# Interface edits in a minibinder for a phage gp6-like head-tail connector protein

The target is a phage gp6-like head-tail connector protein from Clostridia.

Target sequence: MIELASNALTIPERVMLLTDIPYEQYDAIVMLINQASASIETEMRRRLGKQSYSERVKPTGSQELILSQWPILEVRHVEIGGRELPPAAYSIEDGGVLYKDDGWPWRGYPYGLAYDPVMTSKNVLIEYTAGYILPKDATESEPATLPADIEGLCVEMVSTAYSKARSGGGAGLRALSISDVHWEWATETPASWTAVIERYRRVI

Starting binder sequence: SNRPKLAADNKEIIRQYLEKLKKPDKYTDKERYNHLKAGYNLITRNGYELNEEDKEIKEEIERGIEILEKILQ

A model of the two together, with the target as the first chain:
């Protein structure tokens, strides 16, 4: 039996309930979910599932530090140039942003006696938790938080791929052609699918 | 035991599968079997701690699977 990927954006029981695809196709649906989920995350240039991250970031010198993953749920640790920042020095903002009122410095030091204008590379270390609770990980106390339009996109991509494979195969989804399923986002996807991708895509 | 408990949305999915069993003229015995197997996979996933209602639902699924396996031999 094929297992759901850790980043799967829906569960086979929801897909089969919504599409009336029979249980005999369970492993095929799991494969399609895994492939569609990976395709969505690649096109959005981000991960969606709640995870812990350790990320080094290069500041722009502004008050905003942009992290790769959002929504930010918890910041556990921040260092600038190896020096820990207290939590009161920054705040969490929407869109993966950490705000610092006096700005994020270019250098790992506080102000010094001599200046070197060369920017340090990735001098800010952030350890944080970000993302959505995926349907496969939901519990009574922690219900899914994945936006419904993202899960709906995944379900529709799986349903479309299943229908194409069944029509083209003659013998139904006999496995081999499913492993080659991919989505051509630039030229042949519905505008409604692209709209969901753009809504959640990481732009930087 | 401090195992996770079944999410409300997942319980609703299982209930919708069970309601299909109550419509014998709409679904074949094979289709009902398939729905029960899907519900079973969901309720047994992740080692959920089941309350009394969930245990009754699981037992109903198991009885239905057993009956339909005999019919579909």
């Amino acid at each position: 039996m094929i297992e759901l990927a850790s980043n799967a954006l829906t569960i086979p029981e929801r897909v089969m309930l919504l599409t009336d695809i029979p249980y005999e196709q369970y492993d095929a649906i799991v494969m399609l979910i895994n492939q569609a989920s990976a395709s969505i995350e690649t096109e959005m240039r981000r991960r969606l599932g709640k995870q812990s991250y350790s990320e080094r970031v290069k500041p722009t010198g502004s008050q905003e530090l942009i992290l790769s993953q959002w929504p930010i749920l918890e910041v556990r640790h921040v260092e600038i140039g190896g020096r820990e920042l207290p939590p009161a020095a920054y705040s969490i903002e929407d869109g993966g942003v950490l705000y610092k009122d006096d700005g994020w410095p270019w250098r790992g030091y506080p102000y010094g006696l001599a200046y070197d204008p060369v920017m340090t590379s990735k001098n800010v270390l952030i350890e944080y938790t970000a993302g959505y609770i995926l349907p496969k990980d939901a519990t009574e106390s922690e219900p899914a938080t994945l936006p419904a339009d993202i899960e709906g996109l995944c379900v529709e991509m799986v349903s479309t791929a299943y229908s194409k494979a069944r029509s083209g195969g003659g013998a139904g989804l006999r496995a081999l052609s499913i492993s080659d399923v991919h989505w051509e986002w630039a030229t042949e996807t519905p505008a409604s699918w692209t709209a969901v991708i753009e809504r959640y895509r990481r732009v930087i | 035991s401090n195992r996770p408990k079944l999410a409300a949305d997942n319980k609703e999915i299982i209930r919708q599968y069970l309601e299909k069993l109550k419509k014998p003229d709409k679904y074949t015995d094979k289709e009902r079997y398939n729905h029960l197997k899907a519900g079973y996979n969901l309720i047994t996933r992740n080692g959920y701690e089941l309350n009394e209602e969930d245990k009754e639902i699981k037992e109903e699924i198991e009885r239905g699977i057993e009956i339909l396996e005999k019919i579909l031999q």

All structures and outcomes described here come from computed predictions, not from measurement.

## The N-terminal loop and helix 2

The first candidate, with binder edits Lys5Gln/Leu42Tyr, scores far below the starting design, which remains the incumbent. In that design, loop residue Lys5 forms a backbone hydrogen bond with target Glu140, and Leu42 in helix 2 rests against target Ile11 and Glu13. The candidate cannot be placed reliably on the target. Tyrosine may be too bulky here, but the two effects cannot be separated.

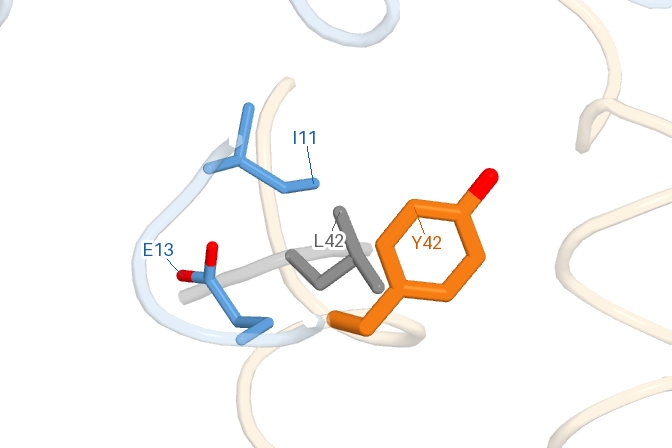
Leu42Tyr beside target Ile11 and Glu13, with the old side chain gray, the new one orange and target residues blue. The close-ups each come from a single predicted structure, whose polar contacts are dashed; a bond that most other predictions lack is treated as absent in the text.

Leu6Tyr/Lys37Gly is a much poorer predicted binder than the incumbent. Before the edits, loop residue Leu6 only grazes target Glu140, while Lys37 in helix 2 lies against target Tyr23; afterwards, no dependable binding arrangement emerges. Glycine removes a packing side chain and tends to destabilize helices, although the added tyrosine could also be responsible.

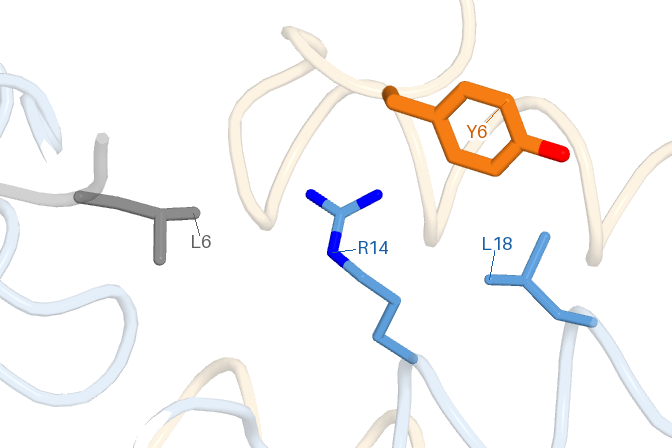
Leu6Tyr, overlaid on the incumbent's pose, with target Arg14 and Leu18.

Leu6Gln/Leu42Arg is predicted to diminish binding sharply, and is not kept. The modelled complex is too uncertain to assign new contacts. Both candidates that replace binder Leu42 fare badly, suggesting that the surface at target Ile11 prefers a moderately sized aliphatic side chain, though neither isolates that position.

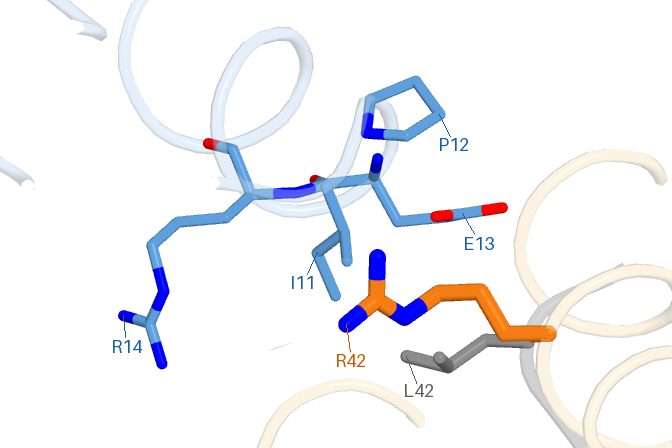
Leu42Arg, overlaid on the incumbent's pose, with target Ile11, Pro12, Glu13 and Arg14.

## The two helices around target Glu13

Tyr17His, in helix 1, scores far above the starting design and becomes the incumbent. Tyrosine hydrogen-bonds to the backbone of target Glu13 and Leu17 and leans on Leu17. Histidine keeps the Glu13 bond and lies against both Met16 and Leu17. Elsewhere, binder Asn34 gains contact with target Pro22 and the Tyr23 backbone, and binder Ala38 meets target Met16, while binder Ile13 leaves target Leu17. The smaller ring plausibly lets helix 2 settle closer to the target.

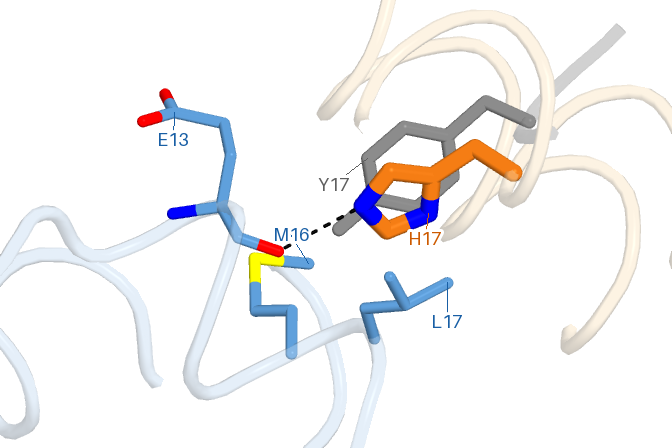
Tyr17His with target Glu13, Met16 and Leu17.

His17Tyr/Arg45Tyr falls far below the new incumbent. Tyr17 resumes its earlier contacts, giving up target Met16. Binder loop residue Arg45 forms a salt bridge with target Glu13 and a hydrogen bond with Tyr26, whereas its replacement merely brushes target Leu4 and Ile11. Reversing the preceding edit could account for much of the decline, so the separate cost of losing arginine is unknown.

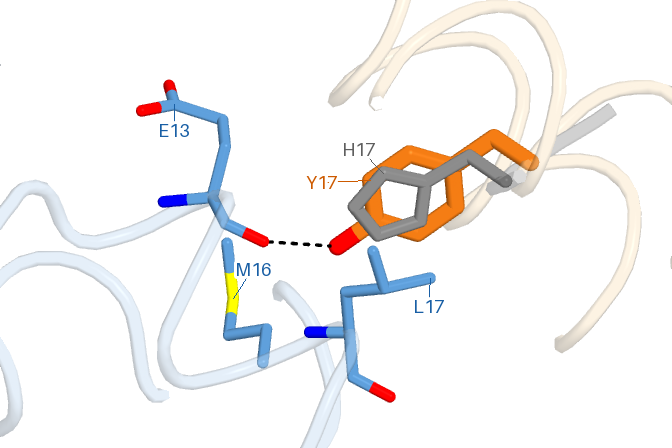
His17Tyr with target Glu13, Met16 and Leu17.

Leu21Ala/Asn41Ser is a better predicted binder, and both edits join His17 in the incumbent. Position 21 in helix 1 has no persistent target contact with either side chain. In helix 2, Ser41 exchanges asparagine's hydrogen bond to target Tyr23 for one to Glu13, while resting against Tyr23. Binder Lys20 gains contacts with target Leu17 and Asp20, although binder Pro4, Ala38 and Tyr48 lose contacts. The smaller residues may allow the helices to reseat, but neither edit can be credited alone.

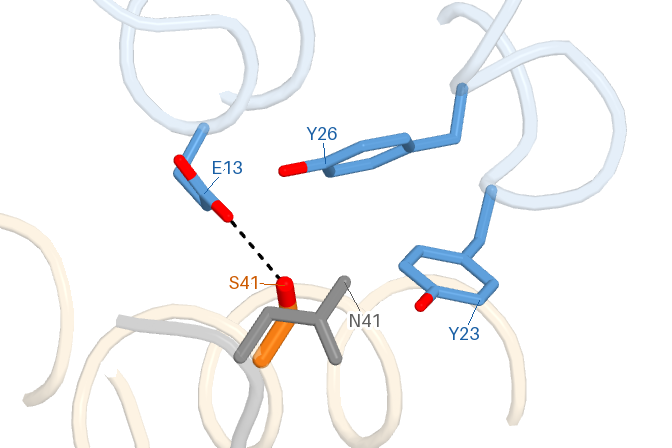
Asn41Ser with target Glu13, Tyr23 and Tyr26.

## The target loop from Asp20 to Glu24

His35Lys, in helix 2, scores level with the incumbent and is not adopted. Histidine's hydrogen bond and packing with target Asp20 give way to a salt bridge, and binder Asn34 adds a bond to the backbone of target Glu24. One polar interaction apparently substitutes for another.

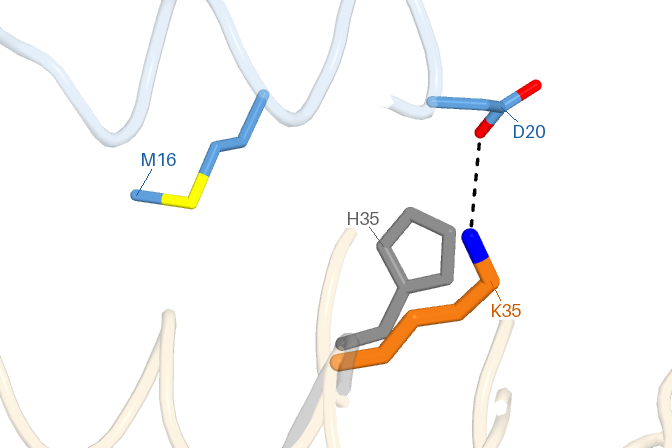
His35Lys with target Met16 and Asp20.

With Asn34Phe, also in helix 2, predicted binding is essentially unchanged and the incumbent stands. Asparagine touches target Pro22 and Tyr23 and hydrogen-bonds to Glu24 and the Tyr23 backbone. Phenylalanine forfeits those bonds but spreads across all three residues, so broader packing may compensate.

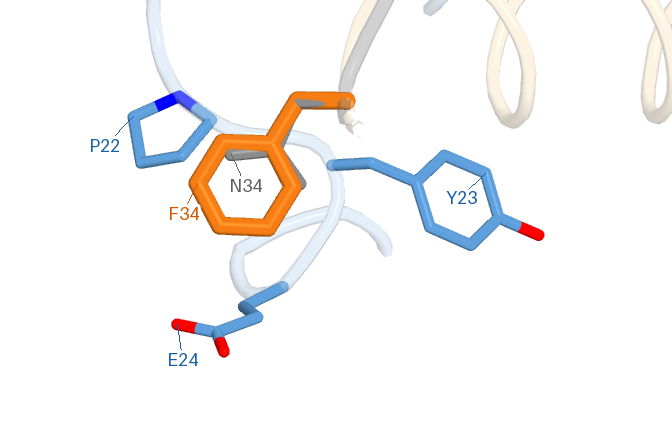
Asn34Phe with target Pro22, Tyr23 and Glu24.

Tyr27Trp, in the loop between helices 1 and 2, gives a comparable predicted binder and is not retained. The larger ring turns a glancing contact with target Asp20 into fuller packing. An aromatic surface probably gains little from covering a charged carboxylate.

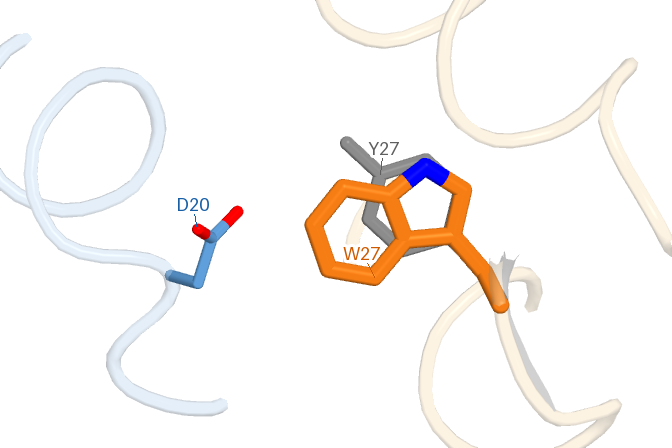
Tyr27Trp with target Asp20.

## Contacts at target Glu140 and Tyr23

Lys5Arg scores about the same as the incumbent, which keeps its lysine. Either residue lies against target Glu140 and bonds to it backbone to backbone, an interaction that needs no particular side chain. Binder Pro4 regains contact with target Thr139 without evident benefit.

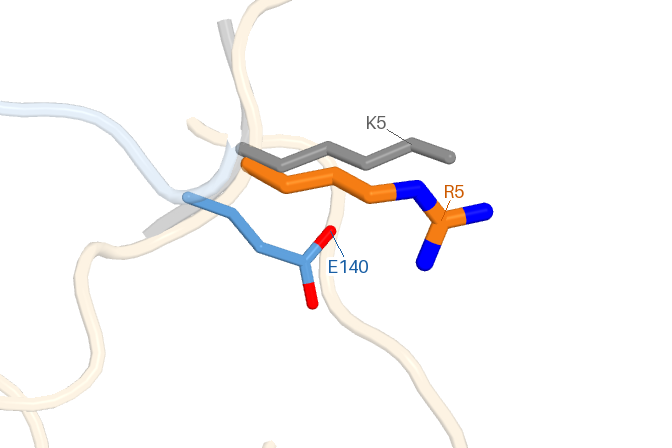
Lys5Arg with target Glu140.

The helix 2 pair Ala38Leu/Ser41Glu is predicted to leave binding much as it is, and is not carried forward. Where alanine makes only marginal contact, Leu38 presses against target Glu13, Met16, Tyr23 and Tyr26. Glu41 hydrogen-bonds to target Tyr23 instead of Glu13 and reaches Tyr26, while binder His17 loses target Met16. These gains and losses may cancel.

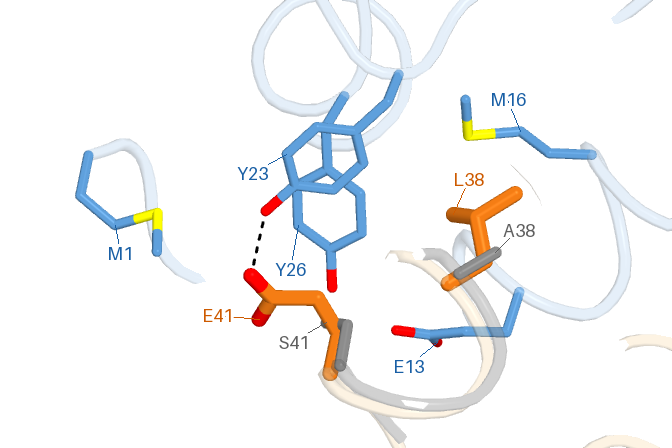
Ala38Leu/Ser41Glu with target Met1, Glu13, Met16, Tyr23 and Tyr26.

Asn34Ile is a far poorer predicted binder. Isoleucine retains only target Pro22, releasing Tyr23 and Glu24, and binder Lys20 and His35 lose their polar links to target Asp20. Since phenylalanine is tolerated, hydrophobicity alone is an unlikely cause. More probably, the β-branched side chain supplies neither asparagine's hydrogen bonds nor the ring's reach.

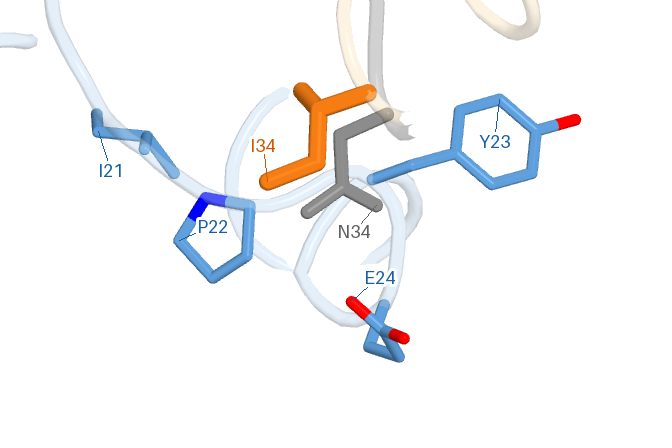
Asn34Ile with target Ile21, Pro22, Tyr23 and Glu24.

Lys37Trp is predicted to diminish binding greatly. Both side chains lie against target Tyr23; elsewhere, binder His35 loses its hydrogen bond to target Asp20 and binder Ala38 gains target Met16. These modest shifts do not explain so large a drop.

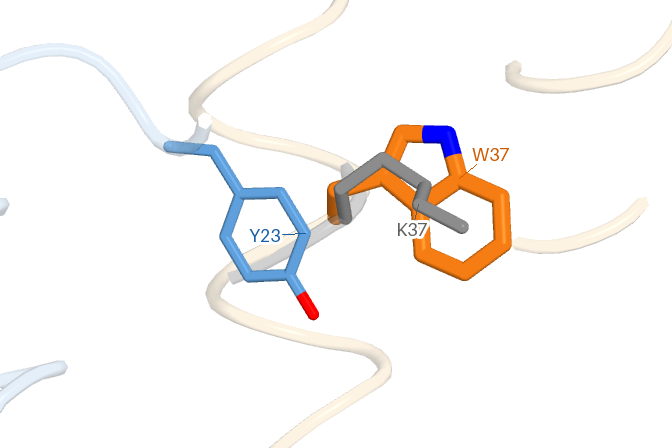
Lys37Trp with target Tyr23.

Ala7His, in the N-terminal loop, scores on a par with the incumbent and does not replace it. Histidine keeps alanine's contacts with target Ala138 and Thr139 and extends to Glu140. Binder Lys5, however, loses its backbone bond to that glutamate, perhaps offsetting the added packing.

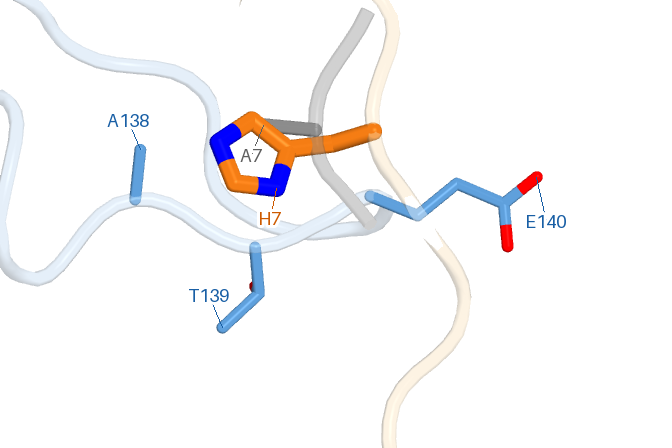
Ala7His with target Ala138, Thr139 and Glu140.

## The surface around target Met16 and Leu17

Lys20Tyr, in helix 1, makes no appreciable difference to predicted binding and is set aside. Tyrosine still rests on target Leu17 but lacks lysine's hydrogen bond to its backbone and salt bridge with Asp20. Binder His35 also loses its bond to target Asp20, and binder Ser41 leaves target Tyr23, while binder Ala38 gains target Met16. The polar links to Asp20 therefore appear dispensable in this setting.

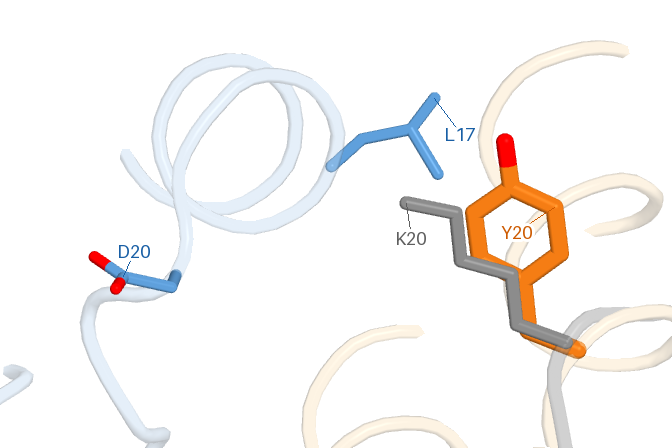
Lys20Tyr with target Leu17 and Asp20.

Ala38Glu scores far below the incumbent. Alanine sits at the edge of contact with target Glu13, Met16 and Tyr23, and the candidate yields no trustworthy pose. Leucine is accommodated here, at least alongside Ser41Glu, so charge is a likelier cause than size: a carboxylate would be partly buried close to target Glu13.

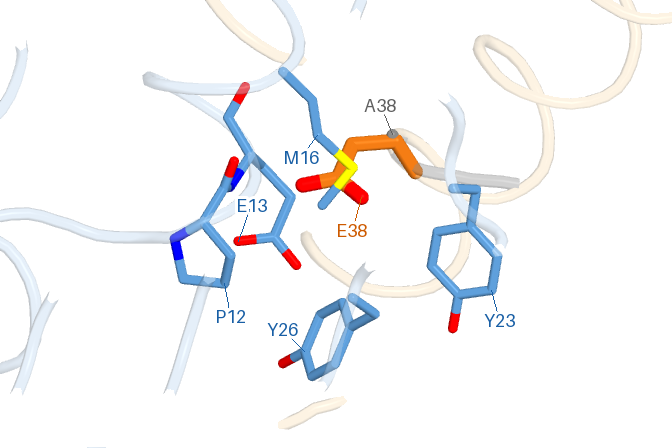
Ala38Glu, overlaid on the incumbent's pose, with target Pro12, Glu13, Met16, Tyr23 and Tyr26.

## The interface as a whole

The best design overall carries Tyr17His/Leu21Ala/Asn41Ser. It scores far above the starting design, and its interface is confidently predicted.

Final binder sequence: SNRPKLAADNKEIIRQHLEKAKKPDKYTDKERYNHLKAGYSLITRNGYELNEEDKEIKEEIERGIEILEKILQ

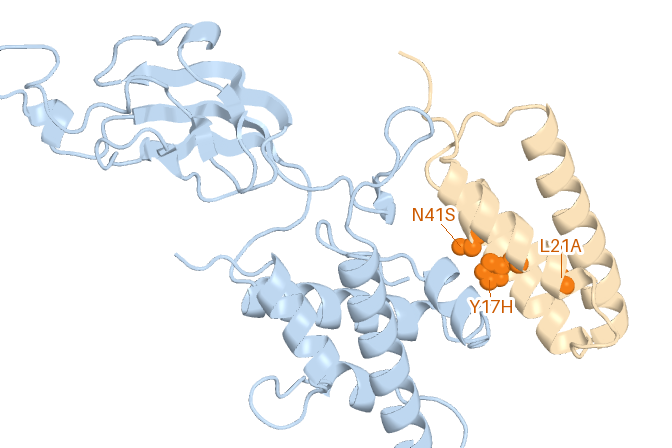
The final complex, with the target pale blue, the binder pale orange and side chains that differ from the start as orange spheres.

The predictions favor a binder whose two helices fit closely over the target's Ile11 to Tyr26 segment, while its N-terminal loop follows target Ala138 to Glu140. The clearest preference is for histidine over tyrosine at binder position 17, bonding to the backbone of target Glu13 and covering Met16 and Leu17. Small residues at binder positions 21 and 41 are favored as a pair. Position 34 appears to need a side chain that spans target Pro22 to Glu24, through either hydrogen bonds or aromatic packing.

The predictions also support keeping binder Lys37 against target Tyr23 and, on the weaker evidence of paired edits, aliphatic Leu42 beside target Ile11 and cationic Arg45 beside target Glu13. They disfavor isoleucine at binder position 34, tryptophan at 37 and glutamate at 38. Positions 5, 7, 20, 27 and 35 tolerate the single edits tried without benefiting, so added contact alone does not ensure stronger predicted binding.